# A minibinder interface with the polymerase V autoproteolytic subunit

An arginine on a target loop lies against a helix of the starting binder, meeting both an aspartate and a phenylalanine. The target is the autoproteolytic subunit of translesion error-prone DNA polymerase V from Spirochaetales, and the binder is a 94-residue minibinder. All structures and outcomes here are computed, and none rests on a binding measurement.

Target sequence: MNELHIPFFLETVSCGFPSPAQDSREDSLDFNALLFKHKANTYCLRCSGDSMKMKGIFSGDILVVDRSLRAKHGDVIVAEVGGSFTVKTLLIKGGKVILHAENPDFSDIHMAQEEELVLFGVVTAVVRSLR

Starting binder: SELEEKIEEVKEAIEELQENPDPTLEDVDDVFDMIDALIENAEGVEIGLRNIKLKPVKDENGEKRLRITATLFIKEKNGDKETTLELDVFAKVN

Structure prediction before any mutation:
């Protein structure tokens, strides 16, 4: 993977109230290193649907997925359920495995006893173009 | 070599986990953390996990467990040989 270095300003900008413009120091951001820490096991998938909307994941977003990670409680994961891939928050509580939708209009998926959850990977980043 | 020593440490950790009669999710997490470190520091080999699965089950006493399975693979980038290690653990859930 070729190195890609992008200027990185150290000073933050306000996403709320306006702030005075100030001189900023530039640094270099290696975007590949930021997003693809386990390069050989990292894949990108395009998200479809709204089940994760309250987590800030929208239809059309690109998901960066690391297949080398064991999913833990609270991780956003890609899993195969009923022959289809889905994106959910993994909840492990009291011996129950729940695929939680981050959208109140969508139902959780409760894994039954003896039902196997096949993990594709853990979502580590979301990339969205605004233009 | 240092990489070969790290691989052997992971193999031993997997074996110890597999032989543990009553493992916890924390015990599983510790082994996976070692695997992550191995993958991140591997040079000249391809190391990864595949077929990661979670399955809620009950043991013979009716106690809830999480069955965690995975395959660790190690493949030299210049070779055709692939070594695999299987992880299959019935972990206590808190």
């Amino acid at each position: 993977m070729n190195e890609l270095h992008i200027p990185f300003f150290l000073e933050t900008v306000s996403c709320g109230f306006p702030s005075p413009a100030q001189d900023s120091r530039e640094d270099s951001l290696d975007f590949n290193a930021l997003l693809f820490k386990h390069k050989a096991n990292t894949y990108c998938l395009r998200c479809s649907g709204d089940s994760m909307k309250m987590k800030g994941i929208f239809s059309g977003d690109i998901l960066v997925v690391d297949r080398s990670l064991r999913a833990k409680h609270g991780d956003v994961i890609v899993a195969e359920v009923g022959g289809s891939f889905t994106v959910k928050t993994l909840l492990i509580k009291g011996g129950k495995v729940i695929l939680h939708a981050e959208n109140p209009d969508f139902s959780d998926i409760h894994m039954a006893q003896e039902e196997e959850l096949v993990l594709f990977g853990v979502v580590t980043a979301v990339v969205r173009s605004l233009r | 070599s240092e990489l070969e020593e790290k691989i052997e440490e992971v193999k031993e950790a997997i074996e110890e986990l597999q032989e543990n009669p009553d493992p916890t999710l924390e015990d599983v997490d510790d082994v996976f953390d070692m695997i992550d470190a191995l993958i991140e520091n591997a040079e000249g080999v391809e190391i990864g996990l595949r077929n990661i699965k979670l399955k809620p089950v009950k043991d013979e006493n009716g106690e809830k467990r999480l069955r965690i399975t995975a395959t660790l693979f190690i493949k030299e980038k210049n070779g055709d040989k692939e070594t695999t290690l299987e992880l299959d653990v019935f972990a206590k859930v808190n």

The binder's second helix and first strand face the target loop around that arginine, R70, while its second strand runs along target E114 to L119. Each variant is made from, and compared with, the current lead, initially the starting binder. Substitutions are always in the binder.

## The second strand and the loop before it

Variant 1 combines K55→I and K58→R. K55 lies against target E114 and E116, forming a salt bridge with E114, and K58 rests on target Q113. The pair is predicted to boost binding greatly and becomes the current lead. I55 still touches both glutamates, R58 only grazes Q113, and binder P56 gains contact with target M111. Isoleucine's shape may suit this strand well enough to outweigh the lost charge pairing, although the two substitutions are not separated.

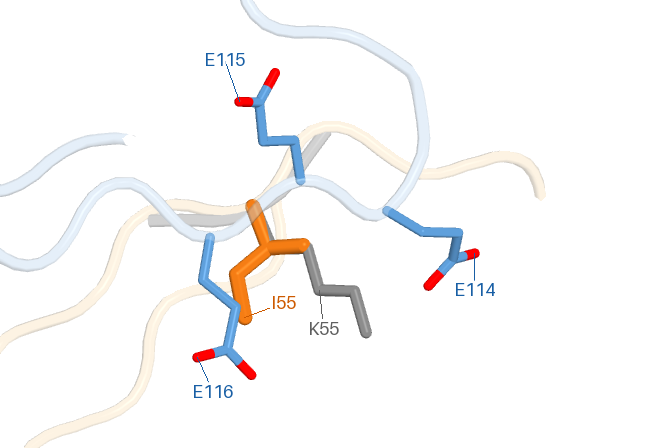
K55→I beside target E114, E115 and E116, with the old side chain gray, the new one orange and target residues blue. Dashes in these pictures mark polar contacts in a single prediction; the text goes by what most predictions agree on, which may be fewer bonds.

Variant 2 makes I52→Q in the preceding loop, where isoleucine touches target L119 and shares a backbone hydrogen bond with it. It ranks better and is carried forward. Q52 keeps these interactions and adds a hydrogen bond to the backbone of target L69. The amide probably helps by satisfying a polar group that a hydrocarbon side chain cannot.

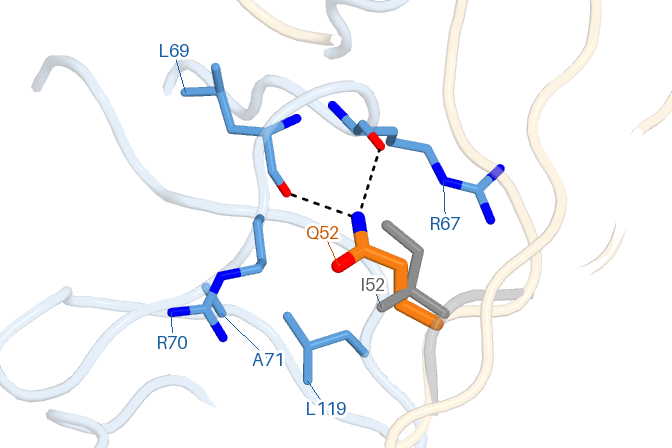
I52→Q among target L69, R70, A71 and L119.

Variant 3 carries E46→R, K53→Q and I55→V. E46, in the first strand, touches target A40; K53 contacts target V118 and forms a salt bridge with E116; I55 lies across target E114 and E116. The variant comes out far behind in the prediction. Q53 retains only V118, while R46 and V55 keep their predecessors' neighbors. The lost salt bridge is a plausible cause, though the other substitutions may contribute.

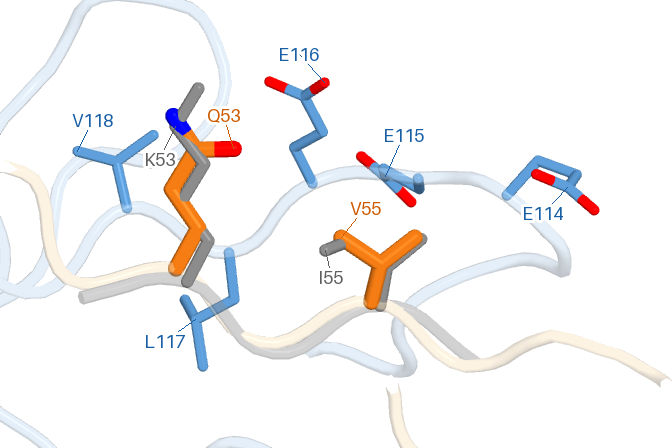
K53→Q and I55→V along target E114 to V118.

## The flanking loops and the strands between them

Variant 4 introduces E46→L, L66→N and V93→L. E46 touches target A40, L66 in the third strand meets target I92, and V93 near the binder's end rests on target G94 and G95. The calculation disfavors this set. L46 stays on A40 and L93 on G95, while N66 exchanges I92 for a hydrogen bond to the G95 backbone. That bond may be poor compensation for a hydrophobic contact.

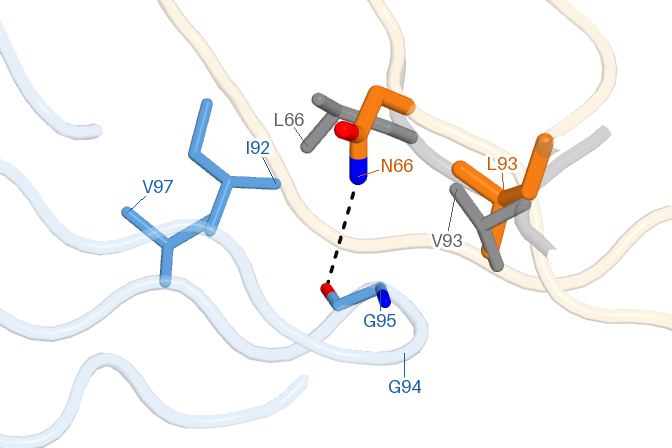
V93→L and L66→N near target I92, G94, G95 and V97.

Variant 5 makes F32→Q in the second helix, with G48→E and L49→F in the first strand. F32 lies against target R70, G48 skims target N41 and S68, and L49 touches S68. It is predicted to bind more tightly and becomes the current lead. Q32 hydrogen-bonds to the backbone of S68 and R70. E48 forms a hydrogen bond with target Y43 and a salt bridge with R67, while F49 pairs with the R67 backbone and covers S68 to R70. Fuller use of the loop's polar groups likely underlies the joint gain.

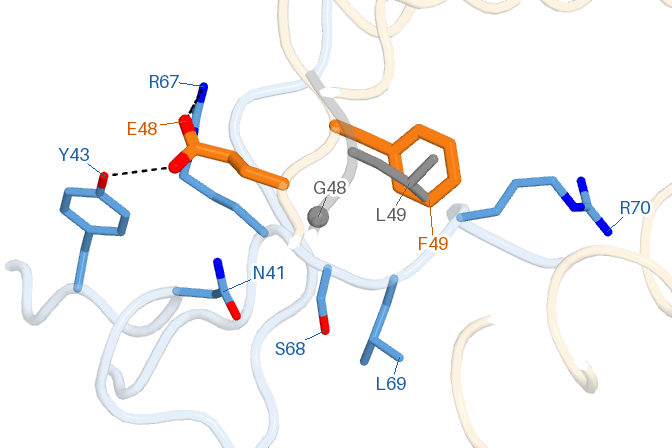
L49→F and G48→E with target Y43 and R67 to R70.

Variant 6 combines I47→V, E48→M and P56→M. The I47 backbone bonds to target N41, E48 engages target Y43 and R67, and P56 touches target V97, M111 and Q113 while pairing with the E114 backbone. The ranking is essentially unchanged, so the current lead stays. V47 keeps its bond, M48 rests on Y43 and R67 without polar interactions, and M56 reaches target G95 to V97 with backbone pairing intact. New packing may offset what is lost.

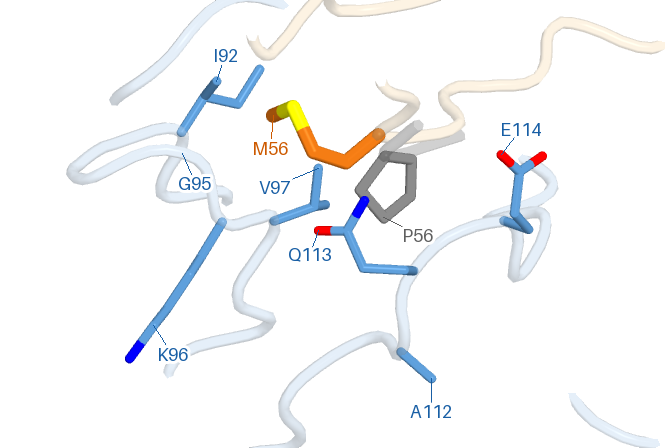
P56→M near target G95, K96, V97, Q113 and E114.

Variant 7 carries L25→F, E46→K and R58→H. L25, in the second helix, has only glancing contact with target R70, as R58 does with target Q113, and E46 touches target A40. It comes out ahead in the prediction, and all three substitutions are kept. F25 reaches target I92, K46 hydrogen-bonds to target Y43, and H58 rests on Q113 and hydrogen-bonds to it. The added hydrophobic contact or the new bonds could account for the gain.

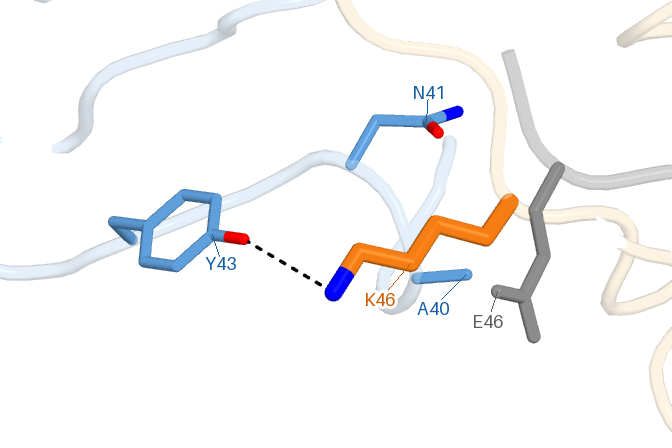
E46→K beside target A40, N41 and Y43.

Variant 8 makes the single reversion H58→R, replacing the histidine bonded to target Q113. It ranks about the same, and H58 is retained. R58 again only grazes Q113, which suggests that this bond matters little and that the preceding gain comes from F25, K46 or both.

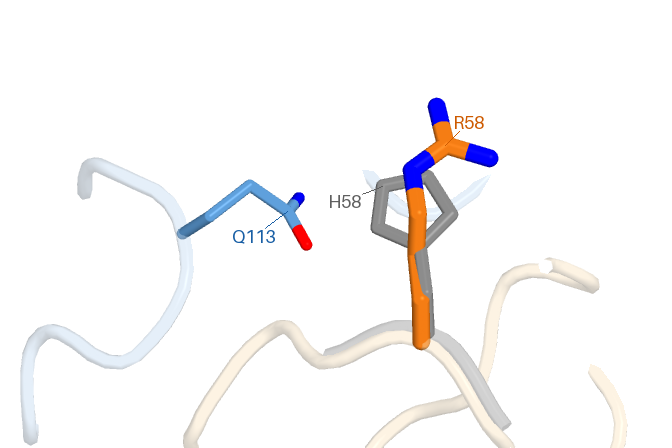
H58→R next to target Q113.

Variant 9 introduces E48→W, R50→I and L54→V. E48 bonds to target Y43 and R67, R50 brushes R67, and L54 sits among target L90, L117 and L119. The set is predicted to diminish binding. W48 lies on R67 without the polar interactions, and I50 remains peripheral. V54 keeps its backbone bond to L117, but its side chain touches target V97 in place of the leucines. An underfilled hydrophobic patch, the lost polar bonds or both may be responsible.

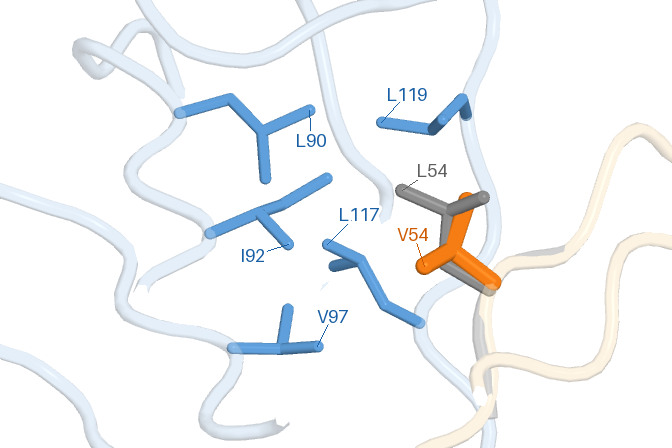
L54→V among target L90, V97, L117 and L119.

## The helices and the rim of the interface

Variant 10 makes Q32→L, D33→K and V57→Q. Q32 bonds to the backbone of target S68 and R70, D33 has no stable partner, and V57 skims target Q113 and E114. It ranks far worse. L32 touches R70 but cannot make the side-chain hydrogen bonds, K33 stays unengaged, and binder D29 loses its salt bridge to R70. Q57 bonds to Q113 and E114, and binder D36 pairs with target R70 and K72, but these additions apparently fail to replace the helix's former hold on the loop.

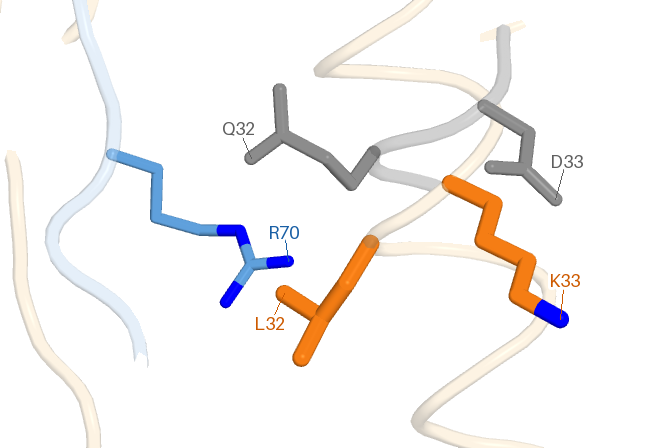
Q32→L and D33→K near target R70, with the old binder laid onto the new pose.

Variant 11 combines E12→Q, E26→Q and V93→P. Neither helical glutamate contacts the target consistently, whereas V93 rests on target G95. The variant is predicted to bind more weakly. None of the new residues makes lasting contact, and binder K64 loses its bond to the target G94 backbone and sits near the like-charged K96. Proline may disturb this rim, though removing negative charge could also matter.

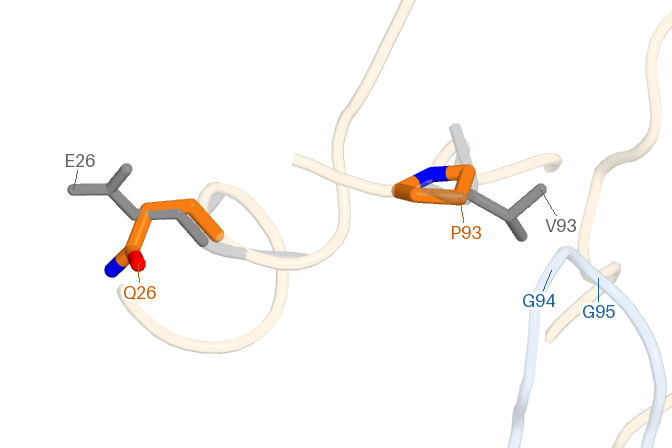
V93→P and E26→Q, shown with target G94 and G95.

## The first and second strands

Variant 12 makes F49→L alone, where phenylalanine pairs with the target R67 backbone and covers S68 to R70. The prediction is about level, and F49 stays. L49 reproduces these contacts, so the ring appears dispensable, and the gain in variant 5 more likely arises from Q32, E48 or both.

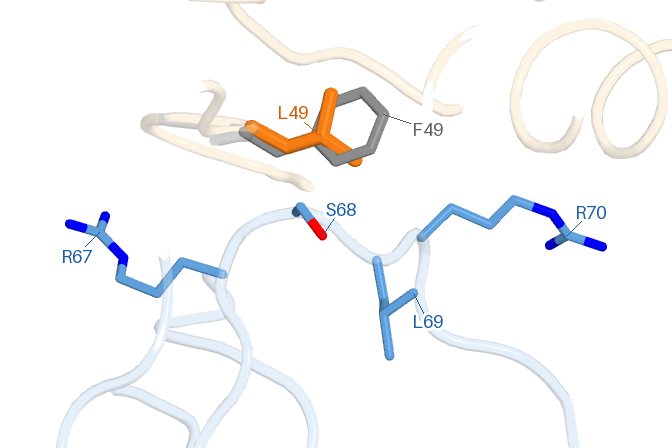
F49→L against target R67 to R70.

Variant 13 carries D36→T, E48→M and I55→W. D36, in the second helix, brushes target L69; E48 bonds to target Y43 and R67; I55 touches target E114 and E116. The calculation strongly disfavors it. T36 remains marginal, M48 keeps only packing contacts, and W55 extends to target E115, while binder L54 loses its packing against target L117. Because M48 is tolerated in variant 6, albeit with different companions, the bulky tryptophan is a likelier cause, though T36 is not excluded.

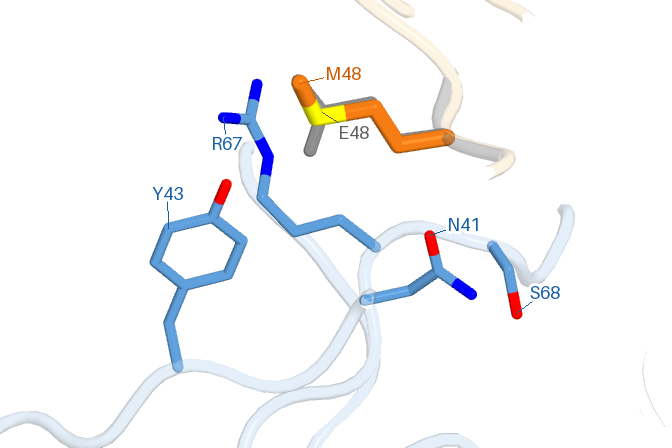
E48→M near target N41, Y43, R67 and S68.

Variant 14 pairs F49→L with L87→M. F49 covers target S68 to R70, while L87, in the fourth strand, has no regular target contact. Predicted binding hardly moves, and neither substitution is adopted. L49 preserves the loop contacts and M87 gains none, consistent with two conservative hydrophobic exchanges.

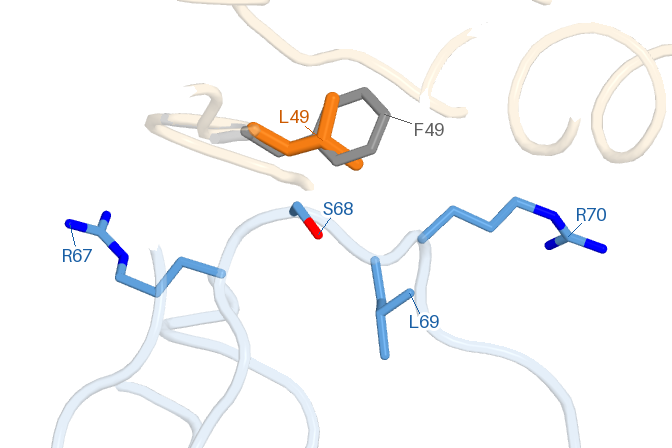
F49→L beside target R67, S68, L69 and R70.

Variant 15 introduces F49→T, Q52→I and H58→E. F49 lies along target R67 to R70, Q52 bonds to the backbone of target L69 and A71, and H58 bonds to target Q113. It comes out behind in the prediction. T49 only skims the loop and loses the backbone pairing, I52 keeps its link to target L119 but lacks the amide's bonds, and E58 merely touches Q113. The salt bridge from binder D29 to R70 also disappears. A looser hold on this loop is the likely explanation, in agreement with variant 2.

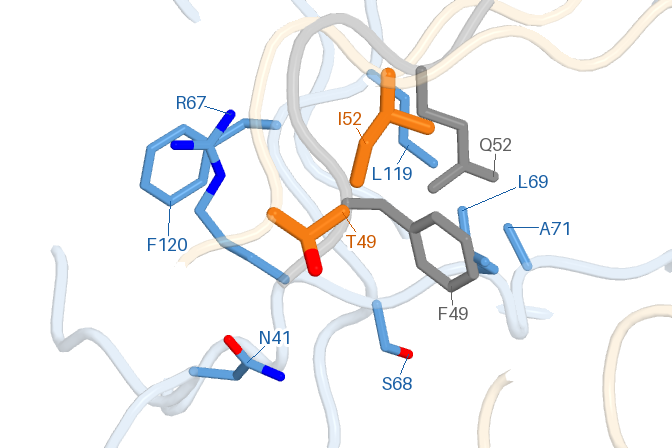
Q52→I and F49→T with target R67, S68, L69, A71 and L119.

Variant 16 combines F49→L with D80→E. F49 rests on target S68 to R70, and D80 occupies a binder loop without a stable target partner. It ranks alongside the current lead, which is retained. Leucine again supplies the same contacts, and E80 probably matters little because it keeps the charge and remains unengaged.

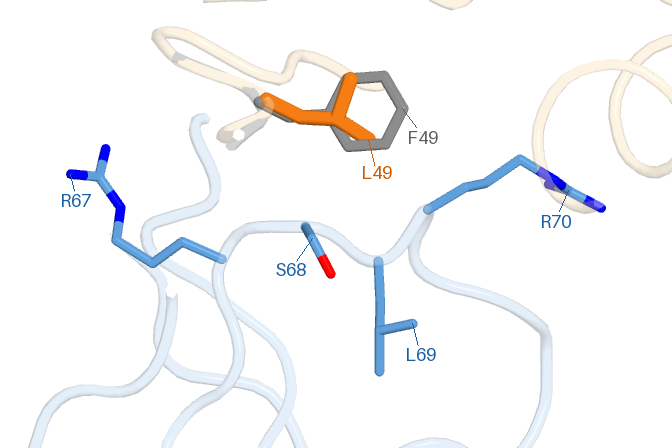
F49→L along the target loop from R67 to R70.

Variant 17 makes I55→L, at the residue lying across target E114 and E116. It ranks worse. L55 touches both glutamates and also E115, but binder P56 loses target M111 and binder K64 loses its packing on target G95. Since the two side chains are isomers, shape is the likely factor: isoleucine branches next to the backbone and may hold the strand in a more suitable conformation.

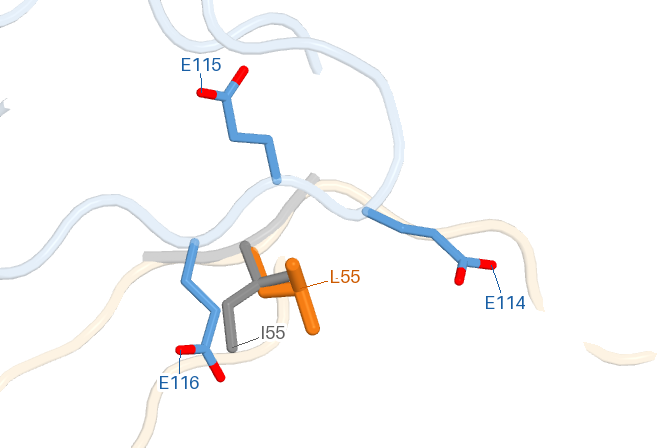
I55→L beside target E114, E115 and E116.

Variant 18 carries L54→Q, P56→G and K64→L. L54 sits among target L90, L117 and L119, P56 touches target V97, M111 and Q113, and K64 meets target G94 and G95. The set is predicted to diminish binding sharply. Q54 bonds to the target A71 backbone but stops packing against L90 and L117, G56 keeps only its backbone bond, and L64 touches target G95 and K96 without bonding to G94. Strand pairing survives, so lost hydrophobic packing and glycine's flexibility are plausible causes.

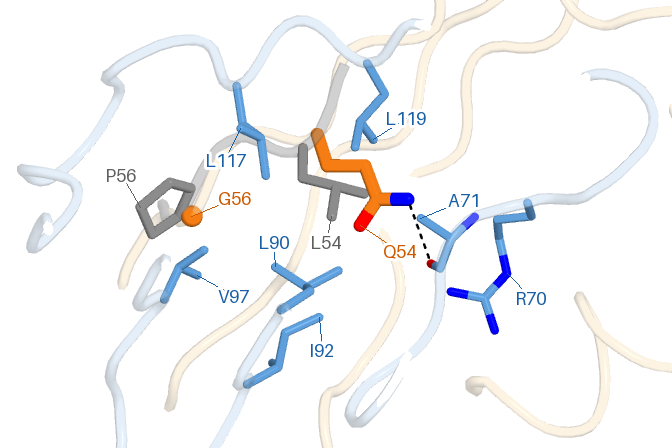
L54→Q and P56→G near target A71, L90, V97, L117 and L119.

## The whole interface

The best design is variant 7, which ranks far better than the start and has a confidently predicted interface. It carries L25→F, F32→Q, E46→K, G48→E, L49→F, I52→Q, K55→I and K58→H.

Final binder: SELEEKIEEVKEAIEELQENPDPTFEDVDDVQDMIDALIENAEGVKIEFRNQKLIPVHDENGEKRLRITATLFIKEKNGDKETTLELDVFAKVN

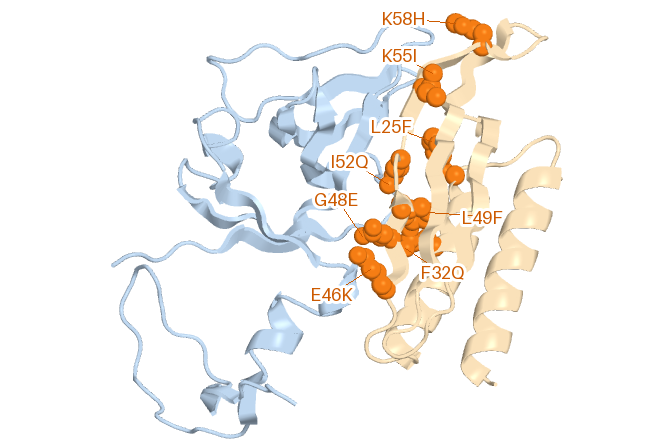
The final complex, with the target pale blue, the binder pale orange and side chains that differ from the start as orange spheres.

The predictions favor a binder strand paired with target E114 to L119 and supported by well-fitted side chains. Isoleucine at binder position 55 is preferred to leucine in a direct comparison. Evidence from combined substitutions supports leucine at 54 for the target's leucine patch, lysine at 53 opposite target E116, and a nonpolar side chain at 56 against target V97.

Around target R67 to A71, the predictions favor hydrogen bonds to the backbone, most clearly from binder Q52 and probably from Q32, with binder D29 pairing with R70. Position 49 accepts phenylalanine or leucine. The favored design also places K46 and E48 by target Y43, and hydrophobic residues at 25 and 66 against target I92, although their individual contributions are unresolved. Position 58 takes histidine or arginine about equally well.

The disfavored variants suggest avoiding a small or polar residue at 54, tryptophan at 55, glycine at 56, threonine at 49, proline at 93, and hydrocarbon side chains in place of the glutamines at 32 and 52. Most of these cautions come from substitutions made together, so they are less certain than the isolated preferences at 52 and 55.